Side-chain recognition between a minibinder and a Neisseria Smr domain family protein

The target is an Smr domain family protein from Neisseria: MKKYFCMIFFLLGACHSQEIKVKALRDVHGYNSTDAAYSLVDFVIPKGSICFLGEEKYGKTDRFVEIRCENGLKGLVIEDEAFKPAE

The starting minibinder is: SVEEDIREFTKGFIEAQKKLRKELEELIKNPDNIFLFFRVSKIFRFLKWLQYNLKKLGASEEILSSLQKMYQEAIELLKKVPNVPEEIWKMVQ

In silico complex, binder last:
Amino acid sequence: MKKYFCMIFFLLGACHSQEIKVKALRDVHGYNSTDAAYSLVDFVIPKGSICFLGEEKYGKTDRFVEIRCENGLKGLVIEDEAFKPAE
Amino acid sequence: SVEEDIREFTKGFIEAQKKLRKELEELIKNPDNIFLFFRVSKIFRFLKWLQYNLKKLGASEEILSSLQKMYQEAIELLKKVPNVPEEIWKMVQ
């Protein structure tokens, strides 16, 4: 019951401001926009960084996820699987 | 151009479907990992959005049929995952 309640809640998107606190399992490339032409200016989130994953944003070729980190980095990531939940 | 957009969305679909297959194979091995379920469901949603945009742009029936076949391949992998919540089944339809 509790597992499925959380799954249903997340799938329905009932909390639009919900962010998930995560830790980077490796260095992760970050982006300033969903357009590949703008990827000339991007950044790297260092392994071990504590960050917050937010809403999805769709590009033509990639699924992006909003991210903001305690070290001040913010933008978008493609490799959201490079993060694990943190407390 | 419309033709360039069709090529880009098609490329996006193919790459996202490849990632989805990897995630589904991992989910089959680790069916209790709720974060894999969330990512898998989100990638399925993205594939549907890409198909919608390709239809809207007037992509050929050959392209649309090919991508739907790839989508169904991912569905067949999802069928191998135990205890998939009904809400995920409703979403991927």
């Amino acid at each position: 019951m509790k597992k499925y309640f959380c799954m249903i809640f997340f799938l329905l998107g009932a909390c639009h401001s919900q962010e998930i606190k995560v830790k980077a399992l490796r260095d992760v490339h970050g982006y300033n926009s969903t357009d590949a032409a703008y990827s000339l200016v991007d950044f790297v989130i260092p392994k071990g960084s504590i960050c917050f994953l937010g809403e999805e944003k769709y590009g033509k070729t990639d699924r992006f996820v909003e991210i903001r980190c305690e070290n001040g980095l913010k933008g978008l990531v493609i490799e959201d699987e490079a993060f694990k939940p943190a407390e | 151009s419309v033709e360039e957009d069709i090529r880009e969305f098609t490329k996006g679909f193919i790459e996202a479907q490849k990632k989805l297959r990897k995630e589904l194979e991992e989910l089959i091995k680790n069916p209790d990992n709720i974060f894999l379920f969330f990512r898998v469901s989100k990638i399925f949603r993205f594939l549907k959005w890409l198909q919608y945009n390709l239809k809207k742009l007037g992509a050929s029936e050959e392209i649309l049929s090919s991508l739907q076949k790839m989508y169904q391949e991912a569905i067949e992998l999802l069928k191998k995952v135990p205890n998939v919540p009904e809400e995920i089944w409703k979403m991927v339809q």

All structures and effects described here come from a structure prediction model, and real binding may differ.

The first design makes three mutations in the binder's second helix: F35Y, K42H and W49Y. In the starting parent, F35 rests on target P85, K42 on target E56 and W49 on target Y58. The combination is predicted to weaken binding and is not kept. All three positions retain their partners, while Y35 adds target I20, and H42 meets target F10 and hydrogen bonds to target R63. These contacts do not explain the decline, though losing a positive charge beside E56 could contribute.

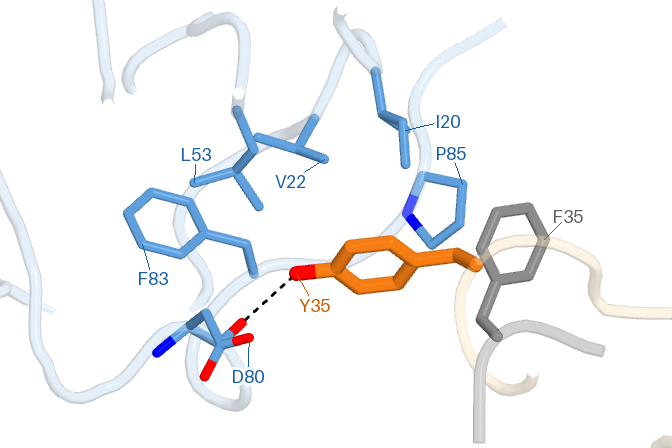
F35Y near target I20, L53 and P85, with the old side chain in gray, the new one in orange and target residues in blue. Dashes in these pictures mark polar contacts in a single prediction; the text follows the consensus of the predictions, so the two can differ.

F38Y adds a hydroxyl to a second-helix ring that lies against target M7 and F10. Predicted binding is much stronger, and this design becomes the parent. The tyrosine keeps F10 and exchanges M7 for target I20. No hydrogen bond appears, so the benefit may come from how the ring sits among these nonpolar side chains.

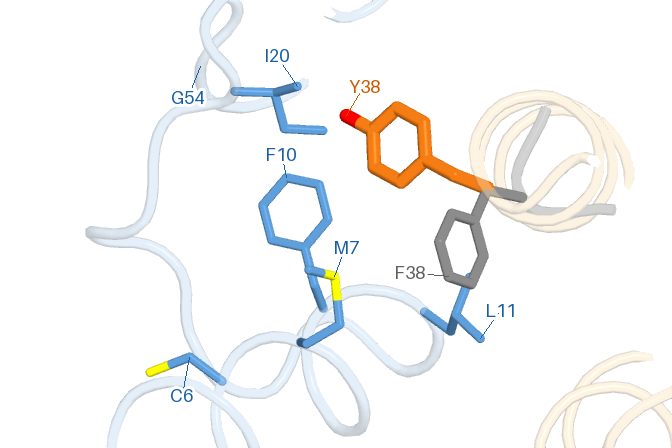
F38Y with target M7, F10 and I20.

The next design combines F35E, Y38F and F46R, all in the second helix. In the parent, F35 touches target I20, L53 and P85, Y38 touches target F10 and I20, and F46 lies against target Y58, D62 and R63. The set is predicted to impair binding severely and is dropped. The binder can no longer be placed reliably. Plausibly, putting charges in place of two packed rings compounds the cost of undoing F38Y.

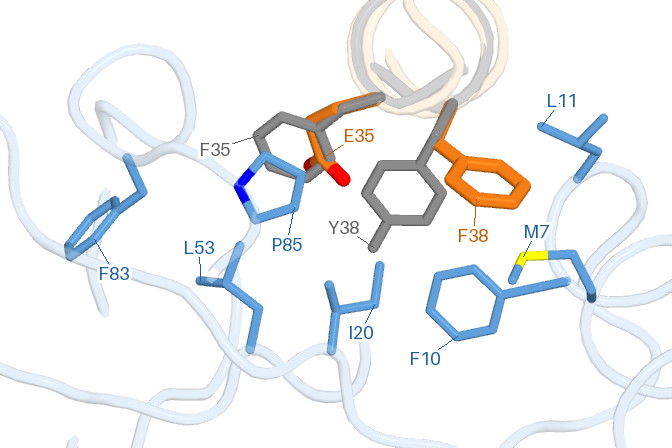
Y38F and F35E, laid onto the parent's pose, with target F10, I20, L53 and P85.

In the first helix, E15K reverses the charge of a residue with no stable target contact. The mutation is predicted to improve binding and is carried forward. K15 forms a salt bridge with target D62, which suggests that this acidic loop residue prefers a positive neighbor to another carboxylate.

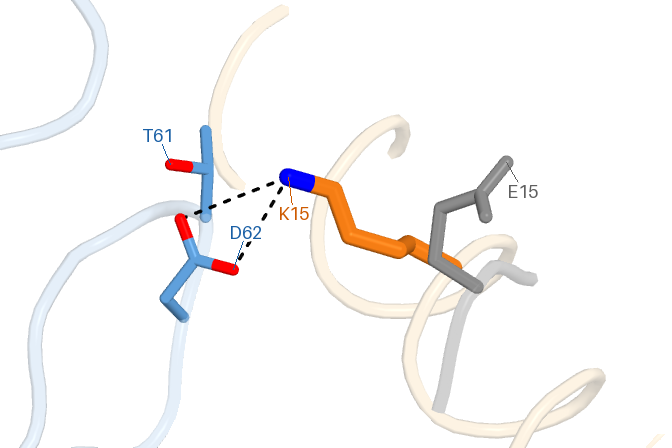
E15K beside target T61 and D62.

K15D, R45K and F46A are then made together. Binder K15 pairs with target D62, while on the second helix R45 grazes target E56 and Y58, and F46 sits against target Y58, D62 and R63. Predicted binding is far weaker, so the parent stands. No dependable bound arrangement emerges. Aspartate probably repels D62, and alanine cannot fill the space of a ring, but the individual costs are not separated.

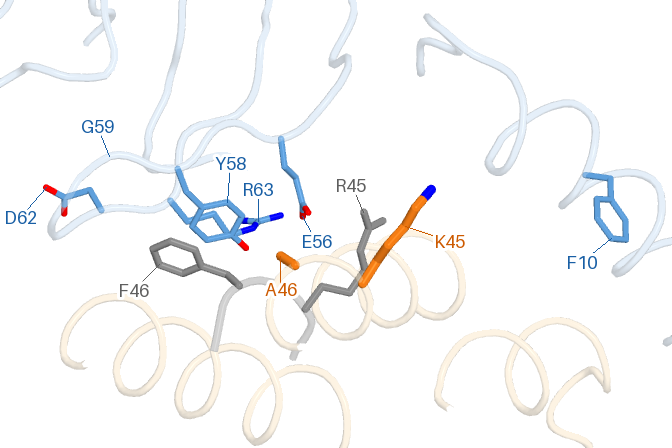
F46A and R45K with target E56, Y58, D62 and R63.

Another design introduces F9Y and K11Y in the first helix and I88Y in the fourth. Binder F9 leans on target K60, K11 has no steady partner, and I88 contacts target L11. These mutations are predicted to be tolerated, without gain, and are not retained. Y9 keeps K60 and Y11 reaches the target's Y38 and T61, but Y88 only skims L11. Target I20 also gains contact with binder F35 and loses it with binder Y38. The gains and losses may simply cancel.

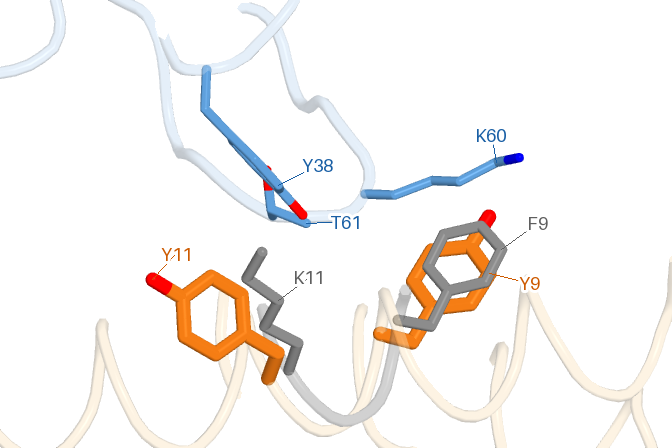
F9Y and K11Y with target Y38, K60 and T61.

F46Y alone modifies the ring lying against target Y58, D62 and R63. Predicted binding is essentially unchanged, and the parent keeps F46. The tyrosine preserves the packing and hydrogen bonds to the backbone of target G59 and D62, while binder K15 gains a hydrogen bond to the backbone of target T61. Polar groups give up water to form such bonds, which may be why these bring no clear benefit.

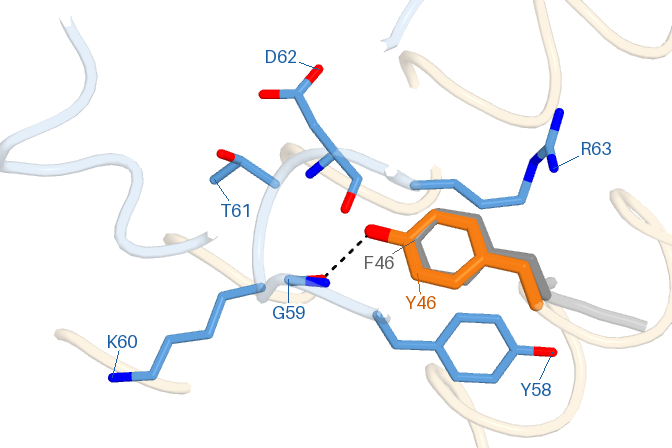
F46Y beside the target segment from Y58 to R63.

The following design joins F46Y to I34K and R45L on the same helix. In the parent, I34 touches target M7, R45 brushes target E56 and Y58, and F46 meets target Y58, D62 and R63. Together the mutations are predicted to strengthen binding, and all three pass into the new parent. K34 lies against target Y4, L45 only grazes Y58, and the backbone hydrogen bonds from Y46 and K15 appear again. Since F46Y alone is neutral, the gain probably involves position 34, position 45 or the combination. Lysine's long aliphatic stem may suit the ring of Y4.

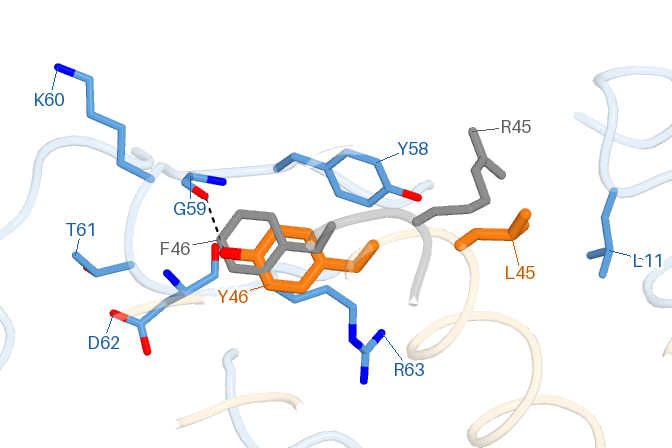
F46Y and R45L with target Y58, G59, D62 and R63.

E8L replaces a first-helix glutamate that rests against target K60 and T61. It is predicted to leave binding about the same and is not adopted. Leucine touches the same two residues, suggesting that this contact does not depend on a negative charge.

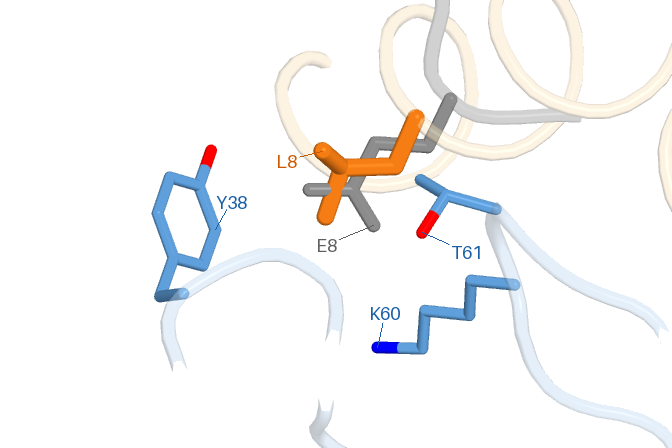
E8L next to target K60 and T61.

F9V, K11Q and K34R come next. Binder F9 contacts target K60, K11 lightly touches target T61, and K34 lies on target Y4. The trio is predicted to be highly damaging and is set aside. Valine scarcely reaches K60, neither Q11 nor R34 holds a steady contact, and binder E8 loses T61. Contacts loosen on both helices, a likely cause that cannot be assigned to any one mutation.

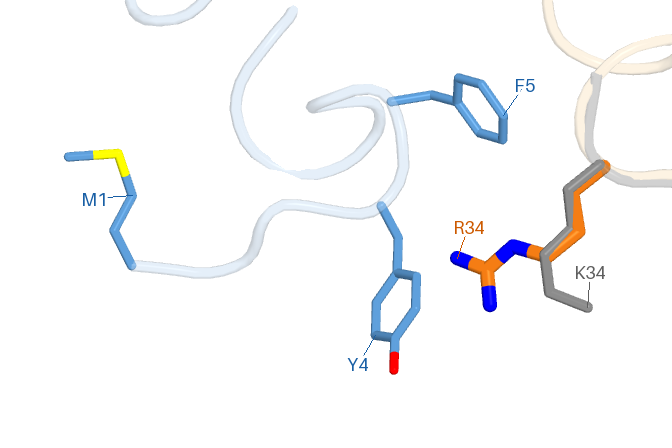
K34R near target M1, Y4 and F5.

Y46T changes the residue that lies against target Y58, D62 and R63 and bonds to the backbone of target G59 and D62. Predicted binding is much weaker, and Y46 stays. The variant has no trustworthy placement on the target. Threonine also carries a hydroxyl, but is presumably too short to reach the loop or replace the ring's packing.

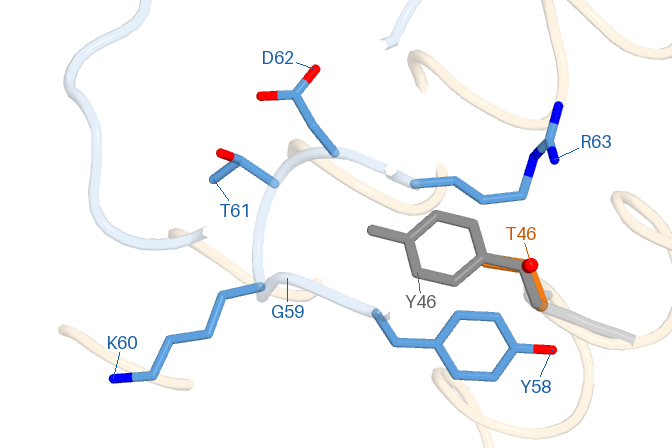
Y46T, laid onto the parent's pose, with target Y58, G59, D62 and R63.

A further design carries D5R and G12D in the first helix, along with Y38I. In the parent, D5 forms a salt bridge with target K60, G12 just reaches target K60 and T61, and Y38 now contacts target M7 and I20. This set is predicted to weaken binding greatly and is discarded. Its contacts are too uncertain to read. Arginine may repel K60, aspartate may crowd the loop where glycine leaves room, and isoleucine may fit the aromatic site poorly.

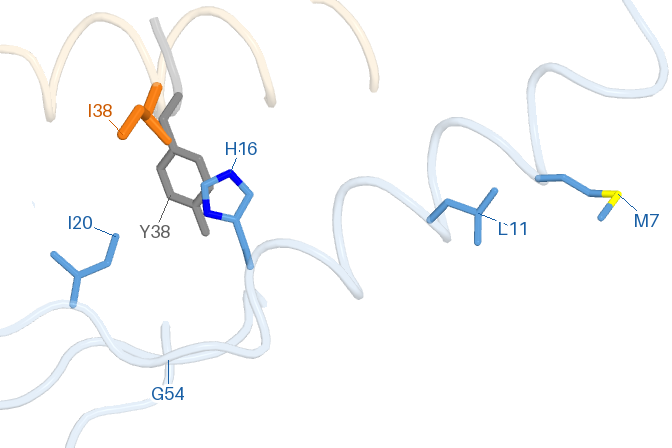
Y38I with target M7, L11 and I20.

L45V shortens a side chain that makes only glancing contact with target Y58. The change is predicted to be tolerated but offers no advantage, so leucine remains. Valine touches Y58 just as lightly, as might be expected at the edge of an interface.

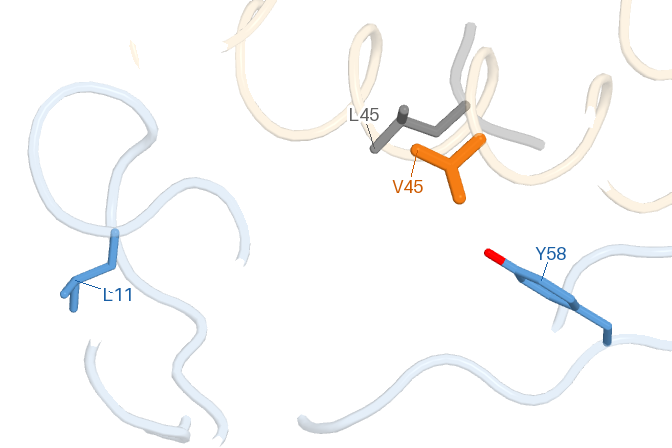
L45V near target L11 and Y58.

F35E, on its own, replaces the ring that sits against target I20, L53 and P85. It is predicted to impair binding sharply and is not kept. No reliable complex is obtained. The likely reason is that a carboxylate finds no compensation among these nonpolar residues for the water it must shed.

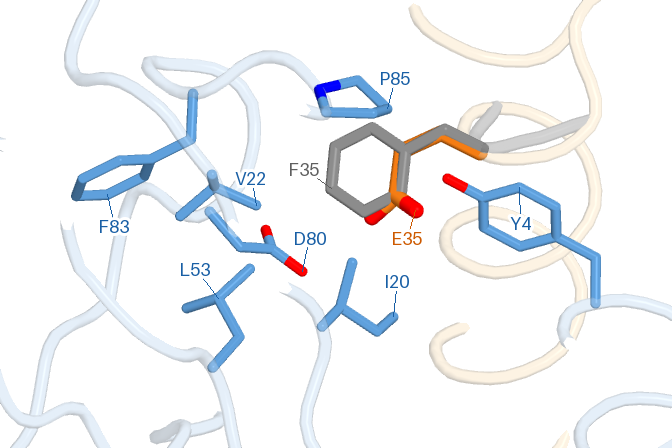
F35E, laid onto the parent's pose, with target I20, L53 and P85.

Y38F, L45R and W49E alter the second helix together. Binder Y38 contacts target M7 and I20, while L45 grazes target Y58 and W49 rests on it. Predicted binding is far weaker, and the parent is retained. F38 keeps only I20, R45 brushes target L12, and E49 still meets Y58. Elsewhere, binder E87 gains target I8, but Y46 loses its packing against target D62 and both backbone hydrogen bonds. Undoing F38Y probably contributes, and removing the broad tryptophan ring may unsettle the neighboring Y46.

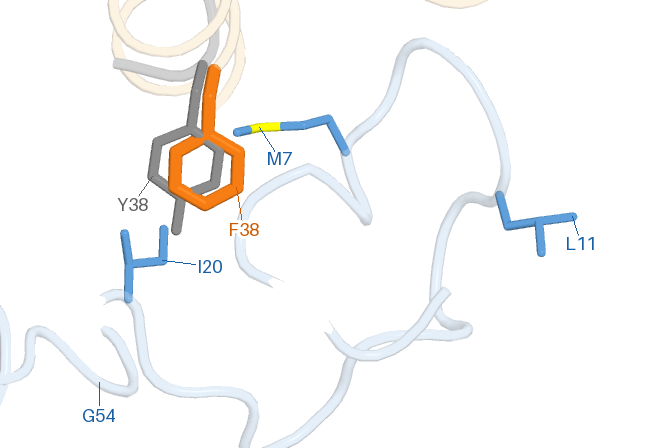
Y38F with target M7, L11 and I20.

E8D shortens the acidic side chain beside target K60 and T61. The mutation is predicted to be neutral for binding and is not carried forward. Aspartate keeps both contacts, as leucine does, so this position seems permissive about length as well as charge.

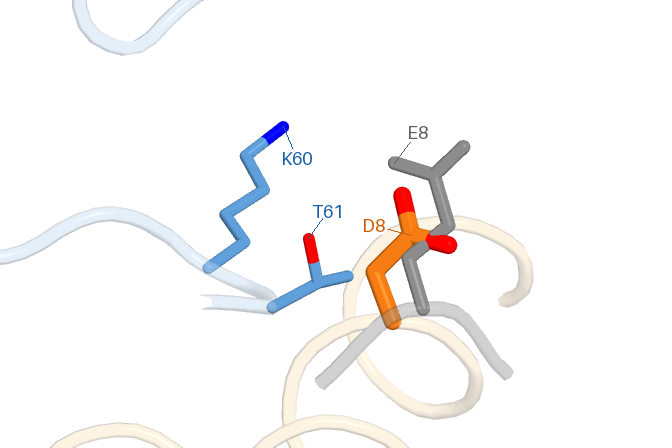
E8D next to target K60 and T61.

The best design overall carries E15K, I34K, F38Y, R45L and F46Y. Its predicted binding is much stronger than that of the starting minibinder, and its interface is modelled with confidence.

Its sequence is: SVEEDIREFTKGFIKAQKKLRKELEELIKNPDNKFLFYRVSKIFLYLKWLQYNLKKLGASEEILSSLQKMYQEAIELLKKVPNVPEEIWKMVQ

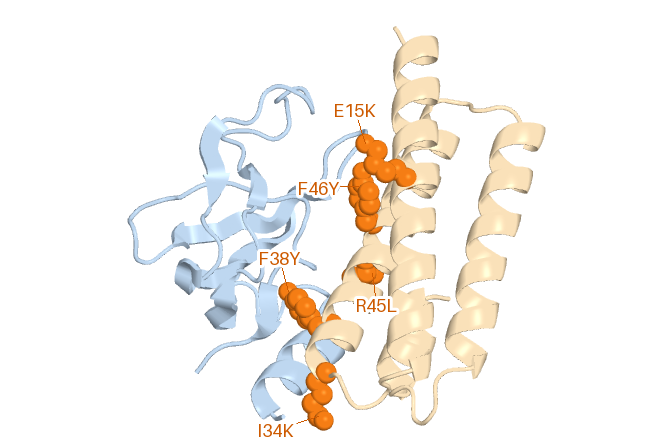
The whole final complex, with the target in pale blue, the binder in pale orange and side chains that differ from the start as orange spheres.

Against this target, the predictions favor a row of aromatic residues on the binder's second helix. Phenylalanine at 35 covers target I20, L53 and P85, and tyrosine at 38, much preferred to phenylalanine, meets target M7 and I20. Either ring serves at 46 against target Y58, D62 and R63, with W49 alongside on Y58. Binder K34 and L45 are favored as part of a set with Y46.

On the first helix, the predictions favor charges that complement the target's loops, most clearly lysine at 15 opposite target D62. Binder D5 pairs with target K60, and binder K19 with target D80 and E81, although neither pairing is tested alone. Position 8 accepts leucine or aspartate, and position 45 accepts valine. The changes to avoid are an acid at 35, a small side chain at 46, loss of tyrosine at 38 and, less certainly, like charges facing target K60 or D62. Extra contacts or hydrogen bonds alone do not ensure stronger predicted binding.